Q: What is the target, and where does the binder sit on it?

A: It is a deaminase, possibly just one domain of the enzyme. The binder, an antibody Fv, covers a site made mostly of loops. Every structure and binding effect here is computed by a predictive model, and none is measured.

Q: These are the starting sequences, numbered sequentially along each chain rather than by an antibody scheme.

Target: MLKIVSTNQAPQAIGPYSQAICVNGMVYTSGQIGLTPSGEMVQGIEAQTRQVLENLKAILKNAGSGFDKVVKTTIFLSDMDNFGIVNGIYAEFFGEHKPARSTVAVKSLPKEALVEIECIALSN

Starting binder: VH: QVQLVQSGAEVKKPGSSVKVSCKASGYKFTIDLTSWVRQAPGQGLEYLGYIDWWEISANYNDKFKGRVTITADKSTSTAYMELSSLRSEDTAVYYCARNGISGEDFGLDVWGQGTMVTVSS VL: DVVMTQSPLSLPVTLGQPASISCRSSQSLLSSYGNTLLYWFQQRPGQSPRRLIYKVSNRDSGVPDRFSGSGSGTDFTLKISRVEAEDVGVYYCMQALQLLFTFGQGTKLEIK

Folding the sequences together gives this model.
């Protein structure tokens, strides 16, 4: 049975997607970009990375999960030169927990974002 | 110059529909939101909803109970707001406003001139 | 929903004197990244609203420096240091912490 995750502590999913889906004890989040819940894109790679991770935190919490239960992350960058900054902030949020991870640079991201991150996590 | 230009005033009968247009010029709008706000005569501002130009998808104030539809046409840089099942209390000036994506542009920084919609029998 | 409450709703002022408008929100407007999302608009008679102040205290381009905004948390103030004839109109505060945005009731400023 699919469970739709929705929280007003992260940007609303107003397109054909959900903030996350829970199924079979797992949480699958949509990729998050540096939008606030009010729809403002915060400026700069540091601020965007923090906002992305705050959005994921809110979504995971609403799903009965947390960063300590994340099994896989995927990081999409507009420029691989930003990796060091993104990696530092990422490490701050995940602490000692080290999920499986992919990081790639892409031609462009939604709304000209600099970074997008998605998670797969254990629910409950 | 950043501008939002709306369609002209309309007089409508109860039970009919109205569709107001809002044409954007002087900026690239594809990452922004366009918001719709109304003002009944002598009354305050009431937020109706918005459209996300990236998704071409809208979100609405529940107060209007599915009577409002907001759409957009990228090829003409024009957003539309349609209100159906009109009632006399829907008589108002209808505004579109830009909600820019970041910084000082965020927060309804540019407004259209308004479109008076009069609902009378 | 975030409720915005203005006072006074009617504000008669002598030309050249100061004016002050209060706005209170039902919850803090501080965002998770440190900005407070409170906005002020002016609507002159027969015109569209015009944004005056974004994020509490930042004047938009072309707004005279006699307009200033202040406040934090849930309590905010718009001040006009010396009211001029062109300042007649209705002033609205707005929260932008959550879509859909909400406005205060408006404060009608008139010259005595």

What holds them together?

A: Heavy-chain CDR-H2 covers target I14, P110 and K111, with its D52 forming a salt bridge to that lysine. CDR-H3 lies along target S38, E40 and M41. The light chain meets the same loop, with its Y33 and K55 both engaging target E40.

Q: Would it bind better or worse after S to A at heavy-chain position 57 and Y to H at light-chain position 33?

A: Better, the prediction says. The serine only grazes target I14 and G15, whereas alanine rests against I14, a suitable nonpolar partner. The histidine keeps tyrosine's contact with target V42 but loses T36 and the hydrogen bond to E40, which gains one from the heavy-chain G103 backbone. Either substitution could be responsible. This design becomes the reference, the best so far, on which further substitutions are made.

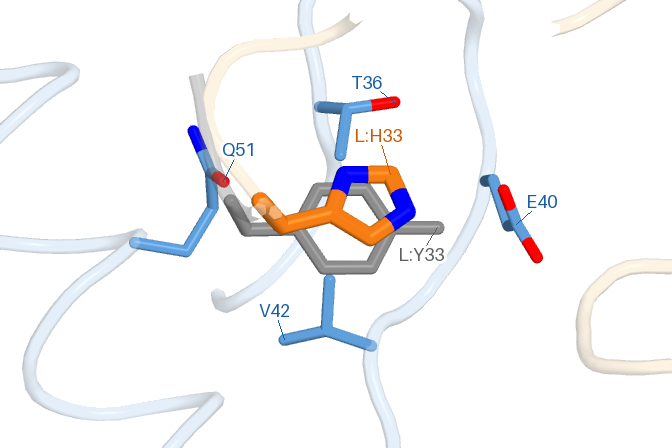
Y to H at light-chain position 33, with the old side chain gray, the new one orange, and target T36, E40, V42 and Q51 blue. Throughout, dashed lines are the polar contacts of just the one model drawn; the discussion ignores those that don't recur across predictions.

Q: What follows from Y to H at heavy-chain position 50 and K to I at light-chain position 55?

A: A large predicted decline. The tyrosine leans on target I14 and the lysine pairs with target E40, while neither replacement holds a steady contact. The heavy-chain G103 bond to E40 also goes. Losing nonpolar cover and a salt bridge together probably explains the drop, and the reference stands.

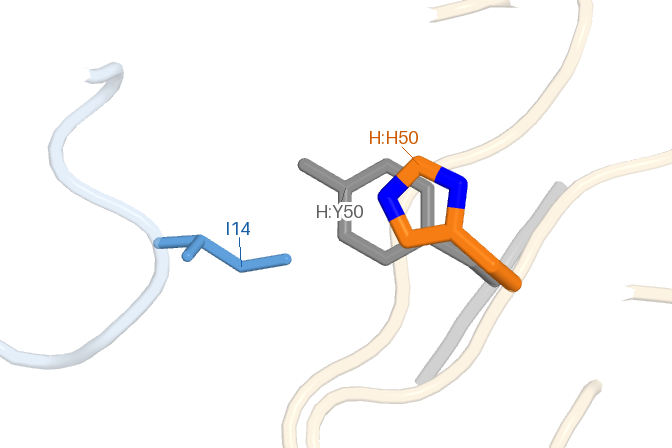
Y to H at heavy-chain position 50, beside target I14.

Q: Do D to A at heavy-chain position 105 and F to P at heavy-chain position 106 tend to improve or spoil binding?

A: They seem to do neither in the model. Position 105 has no lasting target contact either way. Phenylalanine spans target S38, G39 and E40, while proline reaches only E40, and heavy-chain S102 and G103 lose contacts too. The contacts don't explain why this costs so little. Neither substitution is kept.

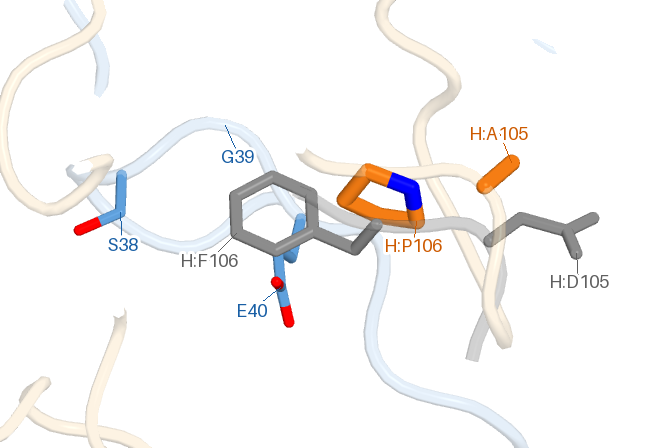
D to A at heavy-chain position 105 and F to P at 106, with target S38, G39 and E40.

Q: What consequence do S to K at heavy-chain position 102 and V to A at light-chain position 56 have?

A: Predicted binding becomes stronger. The serine touches target M41, whereas the long, positive lysine forms a salt bridge with target E112. Heavy-chain I101 shifts from target L35 to K111, the heavy-chain G103 bond is lost, and the light-chain L97 backbone bonds to target S38. Position 56 makes no steady contact, so the salt bridge is the likelier cause, though it is not isolated. Both substitutions enter the reference.

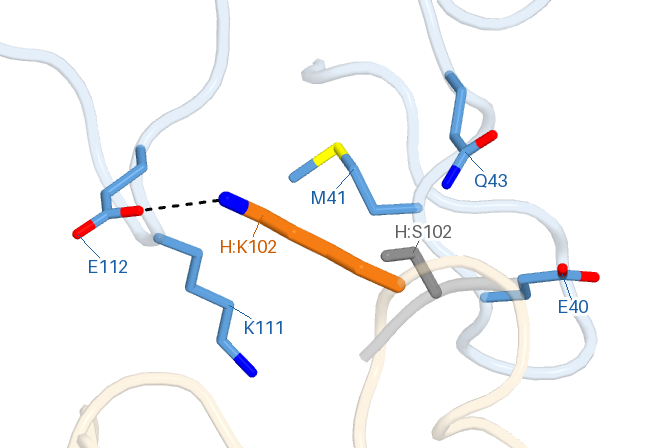
S to K at heavy-chain position 102, with target E40, M41, Q43, K111 and E112.

Q: How does binding shift, if at all, with W to D at heavy-chain position 54 and L to Y at light-chain position 99?

A: It is predicted to shift downward. Tryptophan lays its broad ring against target P110 and K111, while aspartate hardly reaches K111 despite its opposite charge. Tyrosine touches target S38 as leucine does. New hydrogen bonds appear elsewhere, but the light-chain L97 bond is lost. The missing ring plausibly matters most, and the reference stays.

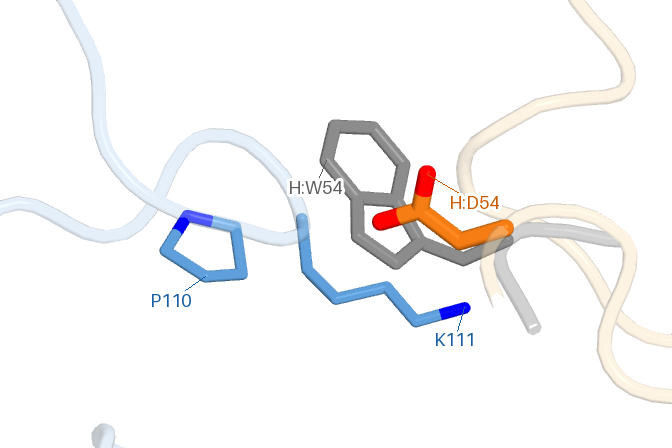
W to D at heavy-chain position 54, with target P110 and K111.

Q: Would binding be better or worse after A to V at heavy-chain position 57 and F to L at heavy-chain position 106?

A: Worse, by the prediction, so neither is kept. Alanine in this reference only skims target I14 and G15, as does valine. Leucine retains target E40 but gives up phenylalanine's contacts with S38 and G39. The proline design loses those too without a clear penalty, so the contacts leave this decline unexplained.

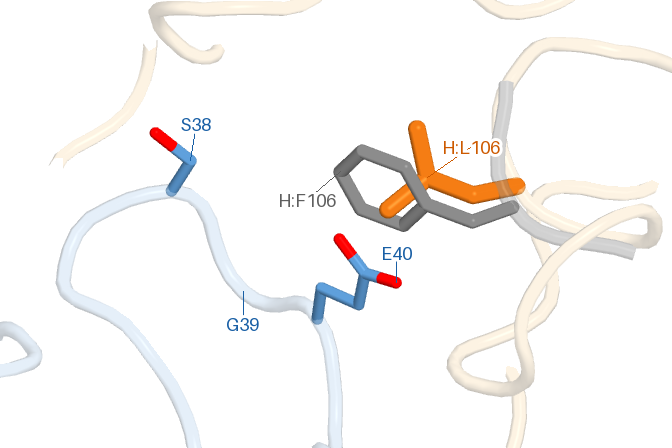
F to L at heavy-chain position 106, with target S38, G39 and E40.

Q: Briefly, what is the effect of L to V at light-chain position 37 and L to R at light-chain position 99?

A: A predicted decline. Valine loses leucine's faint contact with target S38 and E40. Arginine keeps position 99 against target S38 and adds G39, but brings positive charge near target K111. That repulsion may outweigh the hydrogen bond gained between light-chain S32 and target Q51. The reference is unchanged.

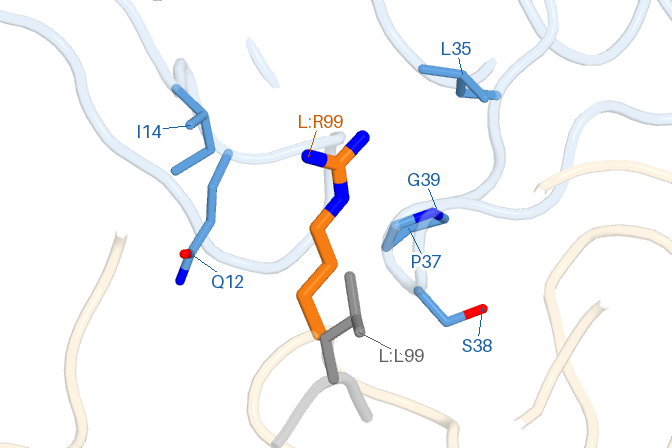
L to R at light-chain position 99, with target Q12, I14, L35, P37, S38 and G39.

Q: Do H to N at light-chain position 33 and F to Y at light-chain position 101 help or harm binding?

A: They are expected to help, and both join the reference. Histidine by now touches target T36 and V42 and hydrogen-bonds to E40, and asparagine's smaller amide does the same. Light-chain position 101 has no stable target contact before or after. Heavy-chain K102 gains contact with target M41, so a subtle adjustment of the loops is possible, but the substituted residues show no clear cause.

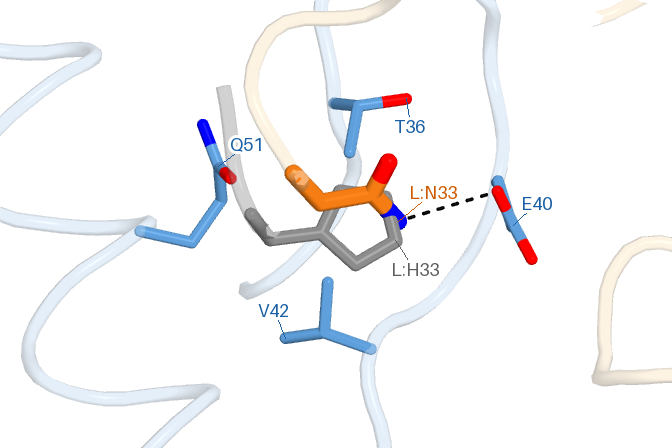
H to N at light-chain position 33, with target T36, E40, V42 and Q51.

Q: What happens with E to I at heavy-chain position 55 and I to M at heavy-chain position 101?

A: Modelled binding becomes weaker. Position 55 trades target G15 for I14. Methionine preserves the backbone-to-backbone hydrogen bond with target M41, but lies against G39 instead of M41 and K111. Heavy-chain K102 also loses its salt bridge to target E112, suggesting that the branched isoleucine at 101 helps position its neighbour. Both substitutions are dropped.

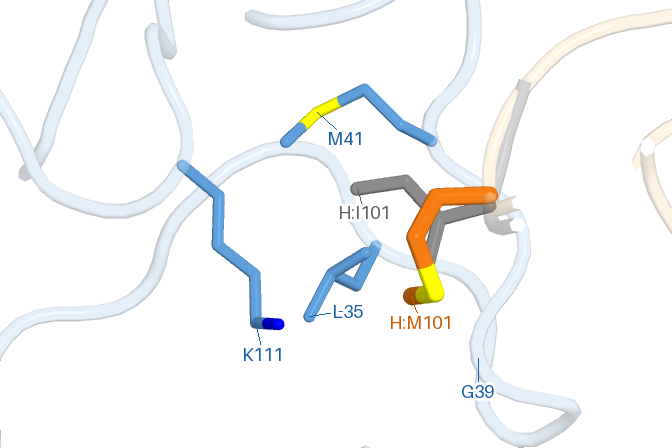
I to M at heavy-chain position 101, with target L35, G39, M41 and K111.

Q: Does binding shift with K to N at heavy-chain position 102 and S to G at light-chain position 32?

A: It shifts downward in the prediction. Asparagine hydrogen-bonds to target Q43, replacing lysine's M41 contact and E112 salt bridge. Glycine loses serine's glancing contacts with target T36, P37 and Q51. A neutral hydrogen bond seems a poor exchange for the charge pair, although glycine's flexibility may contribute. The reference holds.

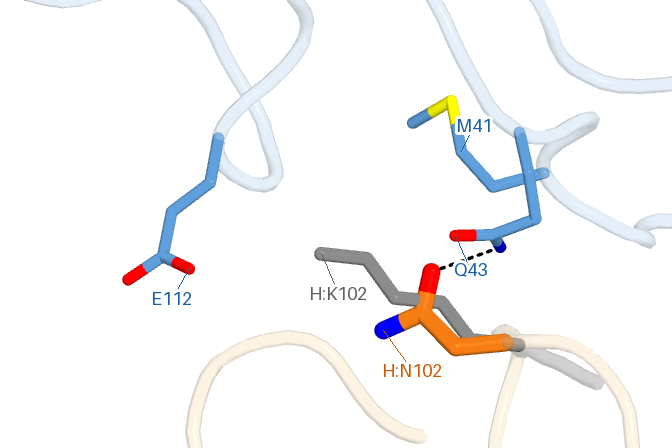
K to N at heavy-chain position 102, with target M41, Q43 and E112.

Q: Would it bind better or worse after G to K at heavy-chain position 103 and L to F at light-chain position 97?

A: Neither; predicted binding is similar. Glycine just brushes target E40, while lysine lies against Q43 without forming a salt bridge. Position 97 bonds to target S38 through its backbone, which phenylalanine also supplies. Neither is carried forward.

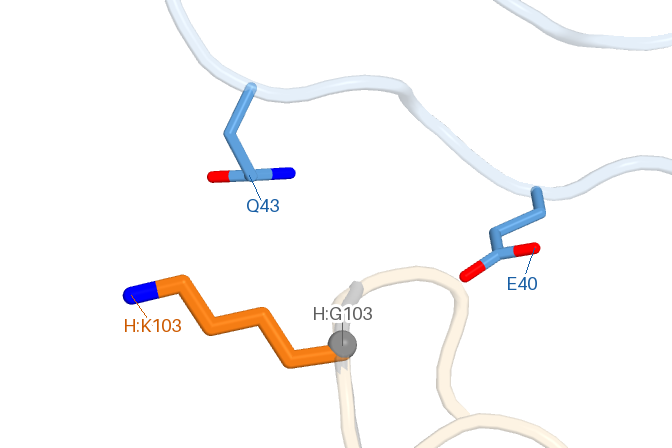
G to K at heavy-chain position 103, with target E40 and Q43.

Q: Sum up the effect of Y to W at heavy-chain position 50 and L to R at light-chain position 37.

A: A steep predicted decline. The bulkier tryptophan only grazes target Q12 and I14, losing tyrosine's close fit on I14. Arginine turns leucine's marginal contacts into a hydrogen bond with target S38 and a salt bridge with E40, but light-chain L97 and N35 lose their bonds to those residues. It may simply displace existing partners while the I14 contact suffers. The reference remains.

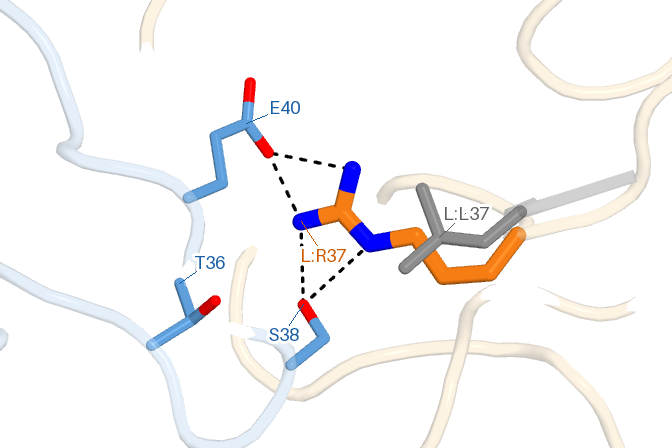
L to R at light-chain position 37, with target T36, S38 and E40.

Q: Do K to S at heavy-chain position 102 and F to W at heavy-chain position 106 improve or spoil binding?

A: They are predicted to spoil it badly, so both are discarded. Serine touches target M41 and bonds to Q43, but cannot replace the E112 salt bridge. Tryptophan covers the same target residues as phenylalanine, and heavy-chain E55 loses target G15. The missing charge is again a likely cause, perhaps compounded by the larger ring.

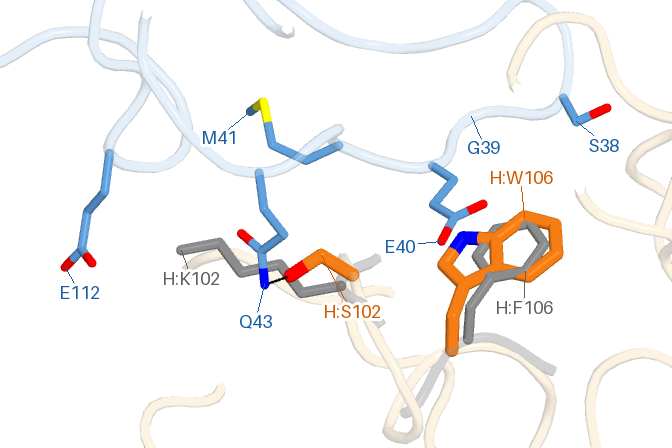
K to S at heavy-chain position 102 and F to W at 106, with target S38, G39, E40, M41, Q43 and E112.

Q: What consequence do S to Q at light-chain position 31 and L to F at light-chain position 97 have?

A: Computed binding becomes weaker. Glutamine hydrogen-bonds to target T36 and S38, which serine scarcely reaches, and position 97 keeps its backbone bond. However, light-chain N33 and N35 both lose their bonds to target E40, and N33 leaves T36. Since this phenylalanine is tolerated in an earlier design, glutamine disturbing its neighbours is the likelier cause. The reference stays.

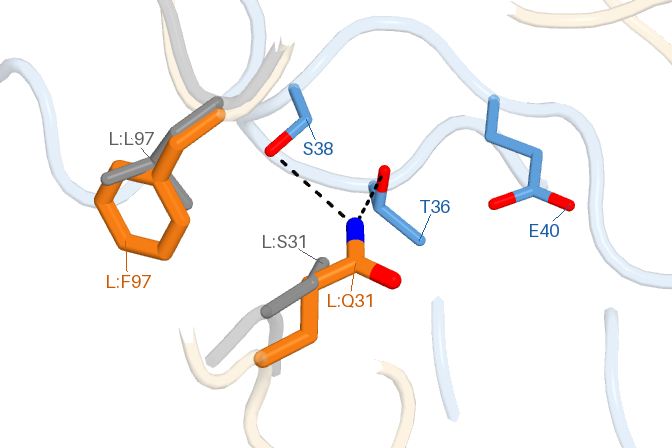
S to Q at light-chain position 31 and L to F at 97, with target T36, S38 and E40.

Q: How does binding shift, if at all, with S to D at light-chain position 31 and L to F at light-chain position 97?

A: It hardly shifts in the model, and the reference is retained. Position 97 still bonds to target S38. Unlike serine, aspartate puts negative charge near target E40, and the same light-chain N33 and N35 contacts vanish, though N33 gains a bond to target Q51. That bond may compensate, but the lost E40 bonds alone evidently cannot explain the glutamine result.

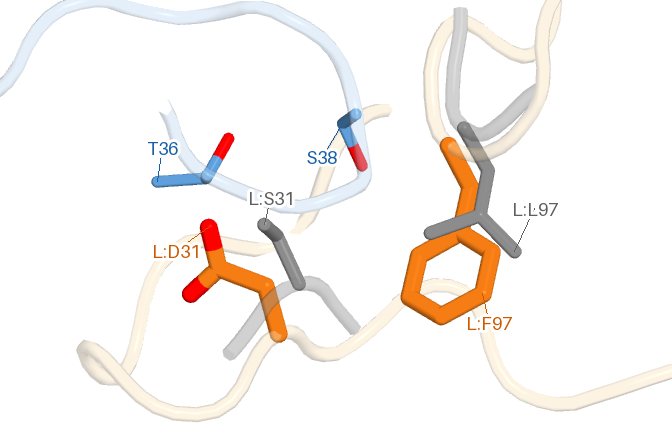
S to D at light-chain position 31 and L to F at 97, with target T36 and S38.

Q: Would binding be better or worse after S to Q at light-chain position 31 and N to D at light-chain position 35?

A: Worse, according to the prediction. Glutamine again bonds to target T36 and S38, but aspartate replaces a hydrogen-bond donor to target E40 with a like charge, which probably repels it. Light-chain N33 also loses target T36 and E40, and heavy-chain K102 loses M41. Neither substitution is kept.

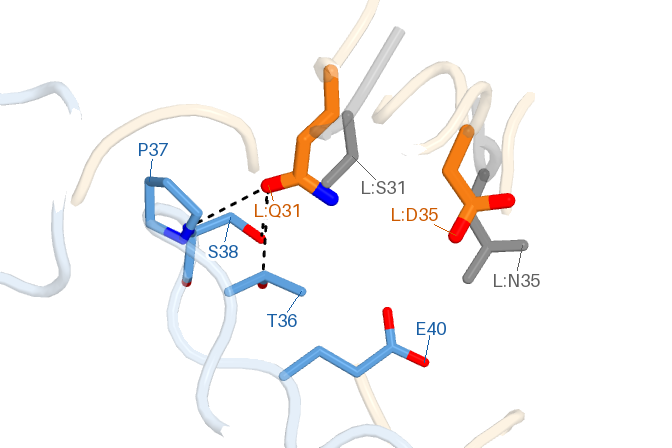
S to Q at light-chain position 31 and N to D at 35, with target T36, P37, S38 and E40.

Q: Which design is best overall?

A: The current reference, whose predicted binding is far better than the start's, with a confidently modelled interface. Its heavy chain carries S to A at position 57 and S to K at 102. Its light chain carries Y to N at position 33, V to A at 56 and F to Y at 101.

Its sequence is: VH: QVQLVQSGAEVKKPGSSVKVSCKASGYKFTIDLTSWVRQAPGQGLEYLGYIDWWEIAANYNDKFKGRVTITADKSTSTAYMELSSLRSEDTAVYYCARNGIKGEDFGLDVWGQGTMVTVSS VL: DVVMTQSPLSLPVTLGQPASISCRSSQSLLSSNGNTLLYWFQQRPGQSPRRLIYKASNRDSGVPDRFSGSGSGTDFTLKISRVEAEDVGVYYCMQALQLLYTFGQGTKLEIK

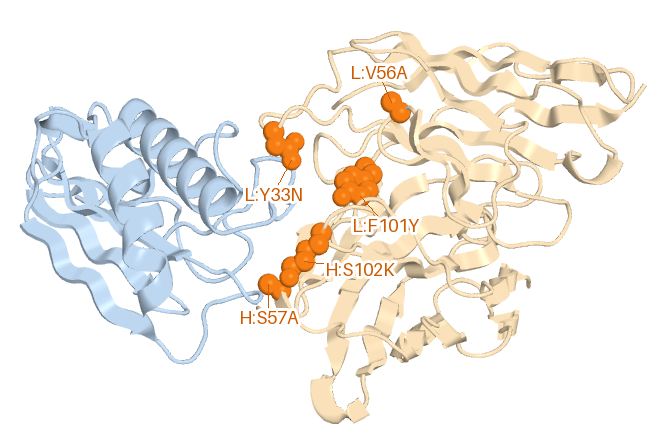
The whole final complex, with the target pale blue, the binder pale orange and side chains that differ from the start as orange spheres.

Q: What does this target want from a binder?

A: The substitutions come in pairs, so single-position lessons are inferences. The predictions favor complementary charges: heavy-chain K102 and K28 at target E112, heavy-chain D52 at target K111, and light-chain K55 at target E40, supported by neutral donors at light-chain N33 and N35.

They also favor closely fitting rings and nonpolar side chains: heavy-chain Y50 on target I14, heavy-chain W54 on target P110 and K111, and heavy-chain I101 on target M41 and K111. Heavy-chain F106 covers target S38 to E40, although a design with proline there fares similarly. Backbone hydrogen bonds tie heavy-chain position 101 to target M41 and light-chain position 97 to target S38.

They disfavor designs that remove the lysine at heavy-chain 102 or light-chain 55, replace the rings at heavy-chain 50 or 54, or introduce like charges at light-chain 35 or 99. Longer polar side chains at light-chain 31 or 37 also appear in poorer designs, where their new bonds come with the loss of existing ones.